# Minibinder variants against a chorismate mutase domain-containing protein

The target was a chorismate mutase domain-containing protein from an unclassified Lactobacillus.

Target sequence (possibly a single domain): MTEREQIDQIDHEMTVLFTQRMQLSKKIAAAKFAAKAPVSDRKREEEIIKNELAKLPNDELKSYLRDFYRDVFLISKQYQAKLIKGWRDKNDEN

Starting binder sequence: NKITVETLRAMLKEAADGHSNFPDAHRAFERIFARLKAQGASEELFDIYERAFDELLIKFADEPAFANQ

The predicted pose of the binder on its target:
């Protein structure tokens, strides 16, 4: 396989994992909405980043992985916020 | 100076209201988070922060913006 074909396969796997992660994020948001608790947890996000950076074999990719996870968490929270806004609007109709 | 409940609420309100776009407001919130972490802030202060950040996200929920826009 060419390097391009290998990246294409990785991109497919990343899409599958992204979908799974966002499905769980929706479930978490629903539970947090029902409990009147925030979905954002910046302290936990920093702990997760620290733990994932420690898995890297050297320092070369650390700054890139940190930025990657920060974006993943922000995208997830933006999705959750959109859902919560919609659920609030439905409750206000009643 | 250590951030108190009253000071934190004022800082978060200004960060949310003082910017017309999510990336700028988000950067202001991240500066506040860094200060809370640095002072070893209580769980009460972090709960106030997290609730305000949720409201910021909801405020911009119909505007597709990432932190690096």
């Amino acid at each position: 396989m060419t390097e391009r074909e290998q990246i294409d396969q990785i991109d497919h796997e990343m899409t599958v994992l992204f979908t799974q992660r966002m499905q769980l994020s929706k479930k978490i948001a629903a539970a947090k909405f029902a409990a009147k608790a925030p979905v954002s947890d910046r302290k936990r996000e920093e702990e997760i980043i620290k733990n994932e950076l420690a898995k890297l074999p050297n320092d070369e990719l650390k700054s890139y992985l940190r930025d990657f996870y920060r974006d993943v968490f922000l995208i997830s929270k933006q999705y959750q916020a959109k859902l919560i806004k919609g659920w609030r609007d439905k409750n206000d109709e009643n | 100076n250590k951030i108190t409940v009253e000071t934190l609420r004022a800082m978060l309100k200004e960060a949310a209201d003082g910017h017309s776009n999510f990336p700028d407001a988000h950067r202001a919130f991240e500066r506040i988070f860094a200060r809370l972490k640095a002072q070893g802030a209580s769980e009460e202060l972090f709960d106030i922060y997290e609730r305000a950040f949720d409201e910021l996200l909801i405020k911009f929920a119909d505007e597709p913006a990432f932190a690096n826009q």

All structures and effects on binding described here were computed, not measured.

## 1. Glu30Pro

Glu30Pro gave a large predicted loss of binding. In the binder's second helix, Glu30 had formed a salt bridge with target Arg42, whereas proline made no lasting contact. Binder Glu43 took up a bridge to Arg42, but His26 left target Leu74, and Phe33 left target Lys43 and Glu46. Proline probably disturbed the helix as well as removing the charge.

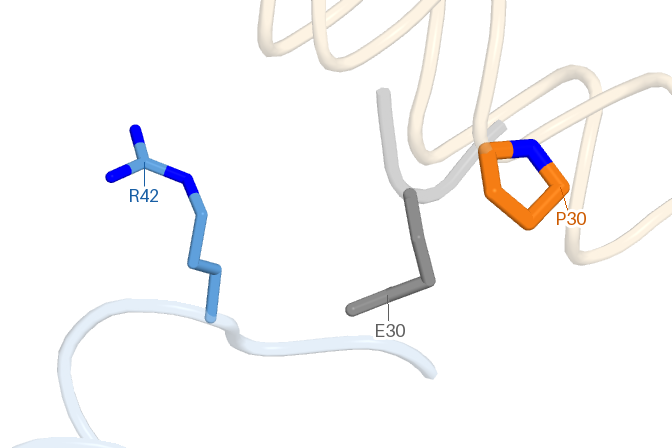
Glu30Pro beside target Arg42, with the old side chain in gray, the new one in orange and the target in blue. The close-ups each come from a single predicted structure, whose polar contacts are dashed; the text goes by what most predictions agree on, which may be fewer bonds.

## 2. Ile58Val

Predicted binding was essentially unchanged by Ile58Val. From the binder's third helix, valine rested against target Ala81 and Lys85 just as isoleucine had, suggesting that the smaller hydrophobic group sufficed. The starting design remained the parent.

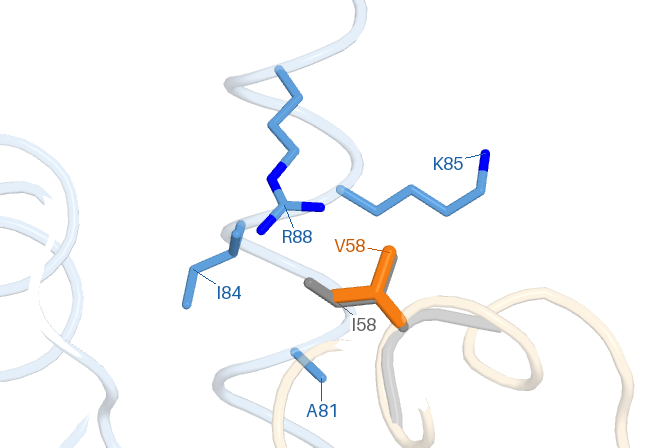
Ile58Val with target Ala81, Ile84, Lys85 and Arg88.

## 3. Lys37Met

Lys37Met was predicted to boost binding and became the new parent. At this position in the second helix, lysine had only grazed target Glu46, and methionine only grazed target Lys43. Removing a positive charge near Lys43 may have helped, but such marginal contacts do not explain the gain.

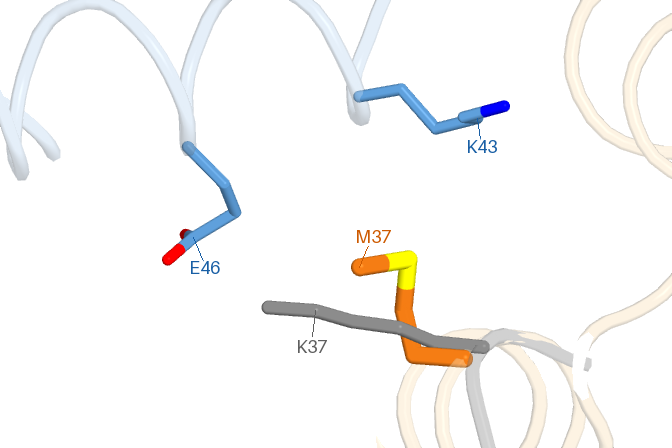
Lys37Met near target Lys43 and Glu46.

## 4. Phe53Gln

Phe53Gln made little difference to predicted binding and was not kept. The ring, on the third helix, had lain against target Lys77, while glutamine touched target Ser40 instead. A hydrogen bond to Ser40 also passed from binder Glu50 to Asp54. In this parent, the new contacts apparently made up for the old.

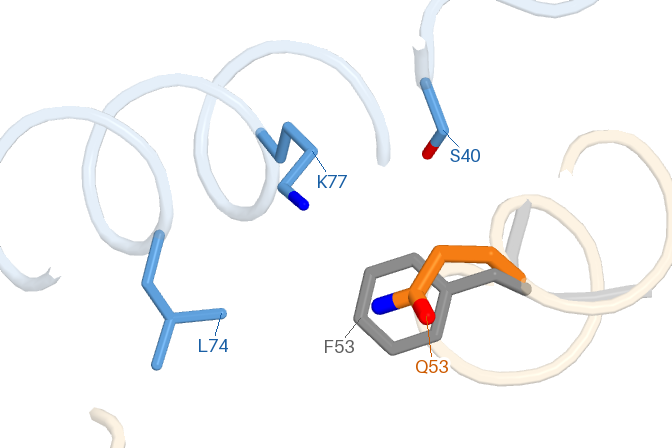
Phe53Gln among target Ser40, Leu74 and Lys77.

## 5. Ala61Pro

A predicted loss followed Ala61Pro, in the loop after the third helix. Alanine had touched target Lys82 and Lys85; proline kept only Lys85. Although binder Leu57 gained contact with target Ala81, Asp62 lost its salt bridge to Lys85 and Tyr49 left target Arg42. A stiffer loop may have held the neighboring aspartate out of position.

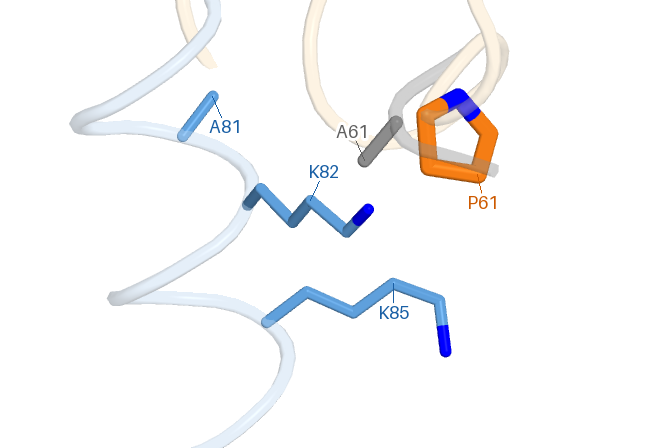
Ala61Pro with target Ala81, Lys82 and Lys85.

## 6. Glu50Asn

Glu50Asn brought a large predicted gain and joined Lys37Met in the parent. From the third helix, glutamate had lain along target Pro38, Ser40, Asp41 and Arg42, hydrogen bonding to Ser40 and the Arg42 backbone while placing its charge near that of Asp41.

The shorter, neutral asparagine kept the backbone bond and the packing against Pro38, Ser40 and Asp41. Binder Asp54 took over the bond to Ser40, and Phe53 gained contact with target Leu74. Either a better fit against the target loop or relief of repulsion could have accounted for the gain.

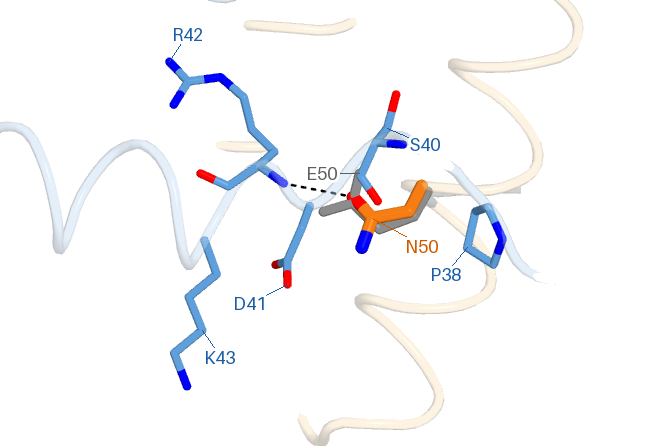
Glu50Asn with target Pro38, Ser40, Asp41, Arg42 and Lys43.

## 7. Ile58Thr

Ile58Thr was predicted to diminish binding. In the current parent, isoleucine reached target Ile84 as well as Ala81 and Lys85, but threonine retained only Lys85. New contacts from binder Leu57 to target Gln78, and from the Ala61 backbone to target Lys82, did not compensate. Threonine resembles the valine tolerated in an earlier parent, so its polar hydroxyl was the likely liability.

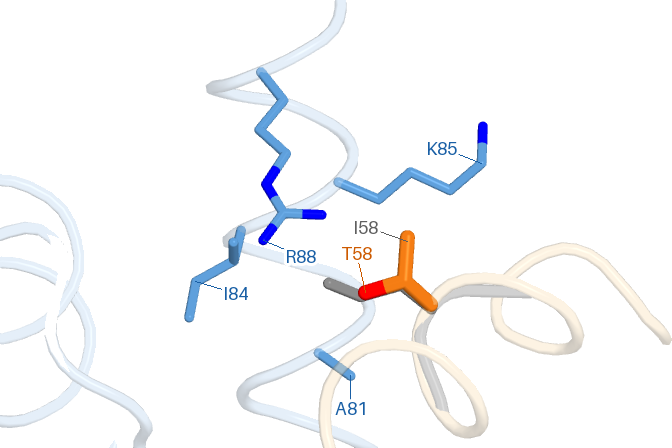
Ile58Thr facing target Ala81, Ile84, Lys85 and Arg88.

## 8. Ile58Ala

The Ile58Ala variant showed a predicted loss. Alanine held none of isoleucine's contacts with target Ala81, Ile84 and Lys85. Binder Leu57 gained target Gln78, but Asn50 left target Pro38, Arg51 lost its hydrogen bond to the target Lys36 backbone, and Glu55 lost its salt bridge to target Arg88. Hydrophobic bulk here seemed to help seat the whole third helix.

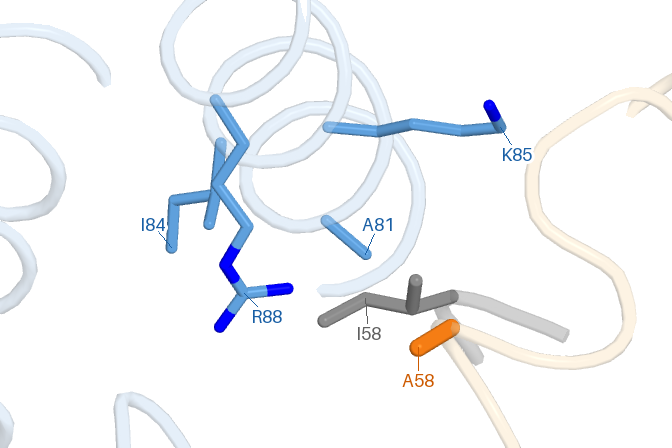
Ile58Ala opposite target Ala81, Ile84, Lys85 and Arg88.

## 9. Phe53Lys

With Phe53Lys, predicted binding fell. The ring now spanned target Leu74 and Lys77, and lysine gave up both for target Ser40. Glutamine had made a similar shift without penalty, but before the ring had acquired Leu74. The loss could therefore reflect the ring's larger role in this parent, or a positive charge introduced near Lys77.

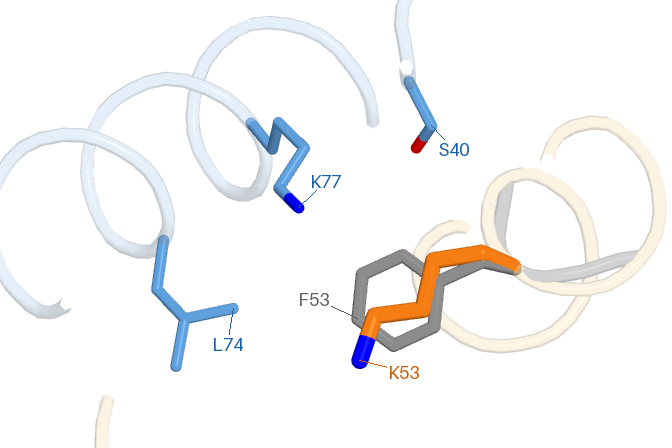
Phe53Lys with target Ser40, Leu74 and Lys77.

## 10. Asn50Ser

Asn50Ser was predicted to diminish binding. Serine still touched target Pro38 and Ser40, and binder Phe53 gained contact with Ser40. However, serine lost target Asp41 and hydrogen bonded to the backbone of Ser40 instead of Arg42. It was probably too short to reproduce asparagine's fit.

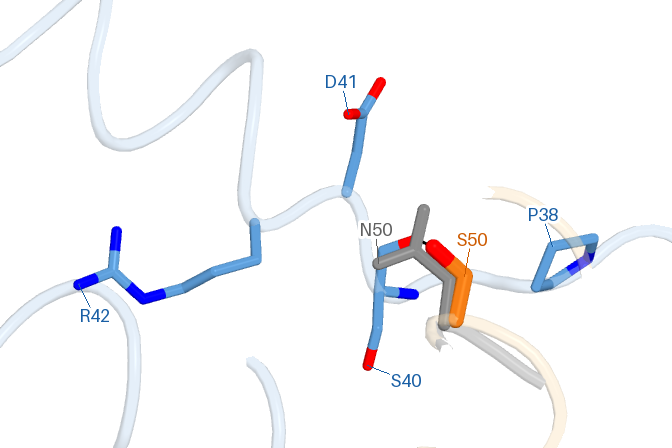
Asn50Ser against target Pro38, Ser40, Asp41 and Arg42.

## 11. Phe33Leu

Phe33Leu resulted in a predicted loss. From the second helix, phenylalanine had covered target Arg42, Lys43 and Glu46, whereas leucine reached only Arg42. These charged residues have nonpolar stems, which a broad ring can plausibly cover better than a smaller aliphatic group.

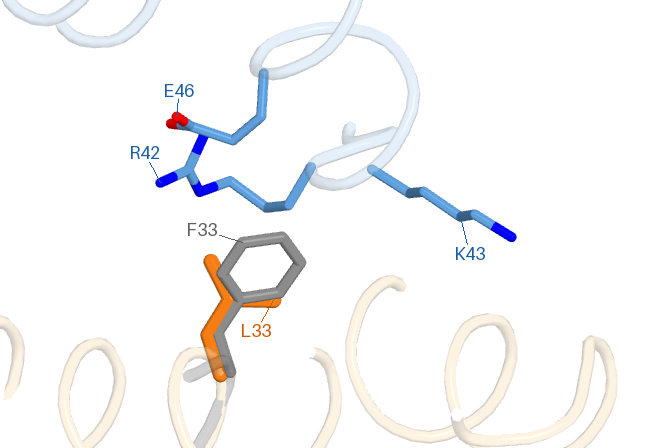
Phe33Leu beside target Arg42, Lys43 and Glu46.

## 12. Asn50Asp

Asn50Asp left predicted binding about level, and asparagine was retained. Aspartate preserved the packing against target Pro38, Ser40 and Asp41 and the hydrogen bond to the Arg42 backbone. It also restored a negative charge near Asp41, without evident cost. The earlier gain from replacing glutamate thus probably owed more to side-chain length than to charge.

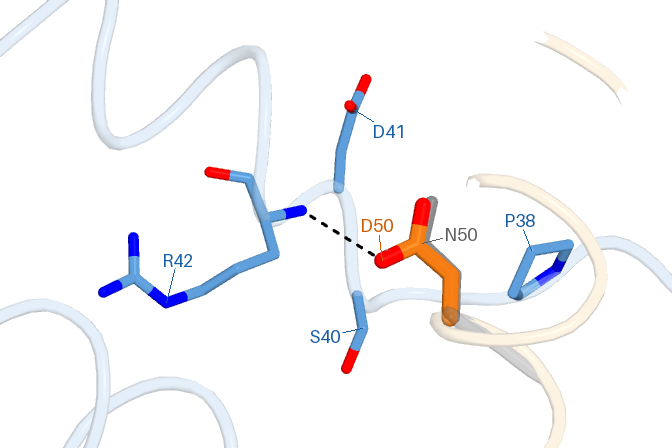
Asn50Asp with target Pro38, Ser40, Asp41 and Arg42.

## 13. Asp54Pro

Predicted binding dropped sharply with Asp54Pro. Aspartate had touched target Pro38 and hydrogen bonded to the backbone of Val39 and Ser40 and to the Ser40 side chain. Proline merely rested against Val39 and Ser40, and binder Asn50 lost Pro38. The missing bonds and strain from a proline within the third helix may both have contributed.

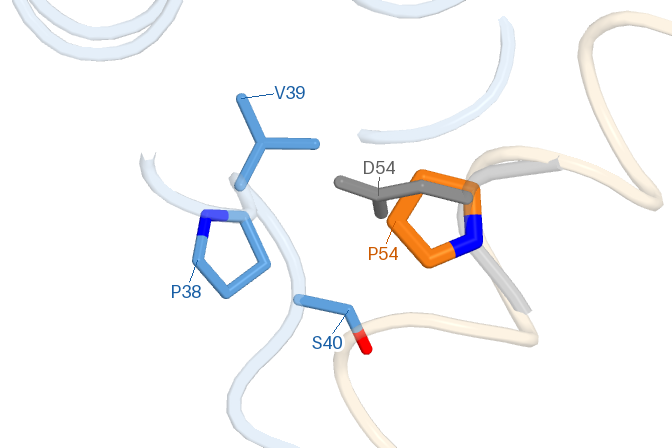
Asp54Pro against target Pro38, Val39 and Ser40.

## 14. Asp47Gln

Asp47Gln had no appreciable effect on predicted binding and was not carried forward. Aspartate, on the third helix, had only brushed target Pro38, and glutamine found no persistent partner. The position appeared peripheral to the interface.

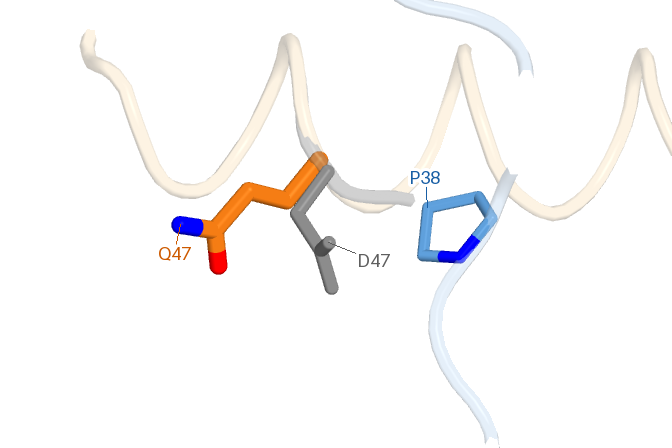
Asp47Gln near target Pro38.

## 15. Asp62Trp

For Asp62Trp, the outcome was a predicted loss. The loop aspartate had lain against target Lys85 and formed a salt bridge with it, while tryptophan made only glancing contact with target Lys82. The large ring apparently found no surface that could repay the lost charge pairing.

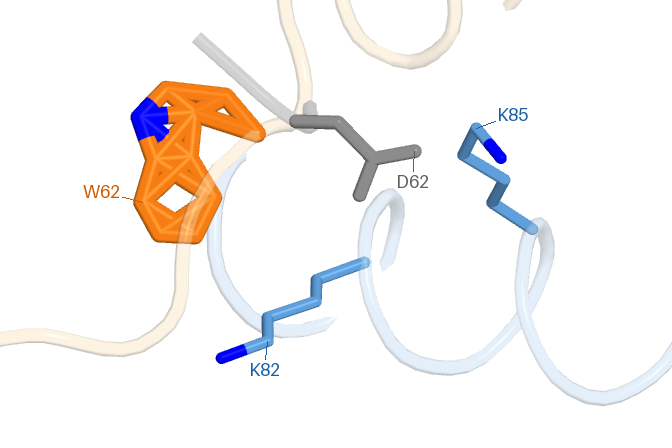
Asp62Trp with target Lys82 and Lys85.

## 16. Phe33Lys

Phe33Lys was predicted to diminish binding greatly. Lysine formed a salt bridge with target Glu46 and still touched Arg42, but it lost the ring's contact with Lys43 and brought a like charge close to Arg42. Binder Asn50 also left target Asp41. Repulsion added to poorer coverage could explain why lysine fared worse than leucine.

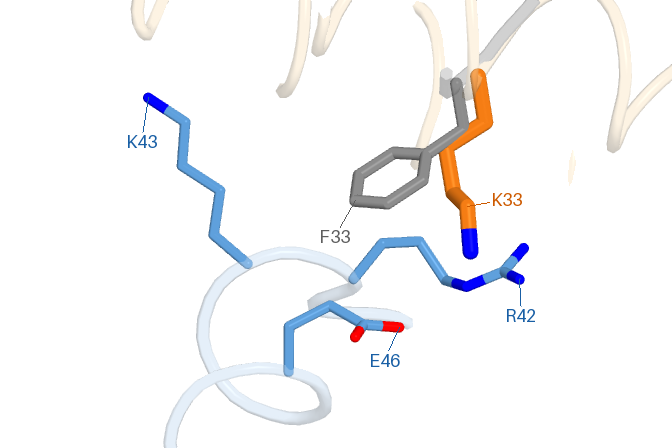
Phe33Lys among target Arg42, Lys43 and Glu46.

## What the predictions favor

The best design was Lys37Met+Glu50Asn, with a confidently modelled interface and a large predicted gain over the start.

Final binder sequence: NKITVETLRAMLKEAADGHSNFPDAHRAFERIFARLMAQGASEELFDIYNRAFDELLIKFADEPAFANQ

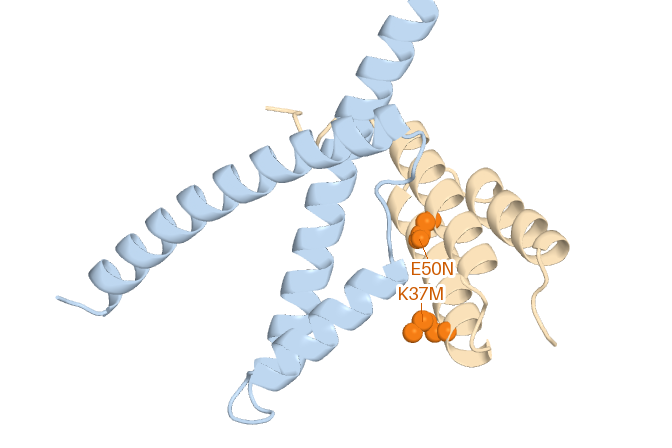
The final complex, with the target in pale blue, the binder in pale orange and the Met37 and Asn50 side chains as orange spheres.

Along the target loop from Lys36 to Asp41 and the adjoining Arg42, the predictions favor compact polar side chains that hydrogen bond to the backbone. Binder position 50 was best served by asparagine or aspartate, with glutamate seemingly too long and serine too short. Asp54 bonded to the same loop, and Arg51 reached the Lys36 backbone.

On the target helices, the predictions favor hydrophobic coverage: phenylalanine at binder position 33 across Arg42, Lys43 and Glu46, and isoleucine at 58 against Ala81, Ile84 and Lys85. Phe53 covered target Leu74 and Lys77. Valine at 58 and glutamine at 53 were tolerated, but were tested only before Glu50Asn. Methionine was preferred to lysine at 37 for unclear reasons, and position 47 accepted glutamine.

Acidic binder residues complemented the target's basic ones, with Glu30 pairing with Arg42, Asp62 with Lys85, and Glu55, never itself mutated, with Arg88. The predictions argue against proline at 30, 54 or 61, lysine at 33 or 53, leucine at 33, threonine or alanine at 58, and tryptophan in place of Asp62.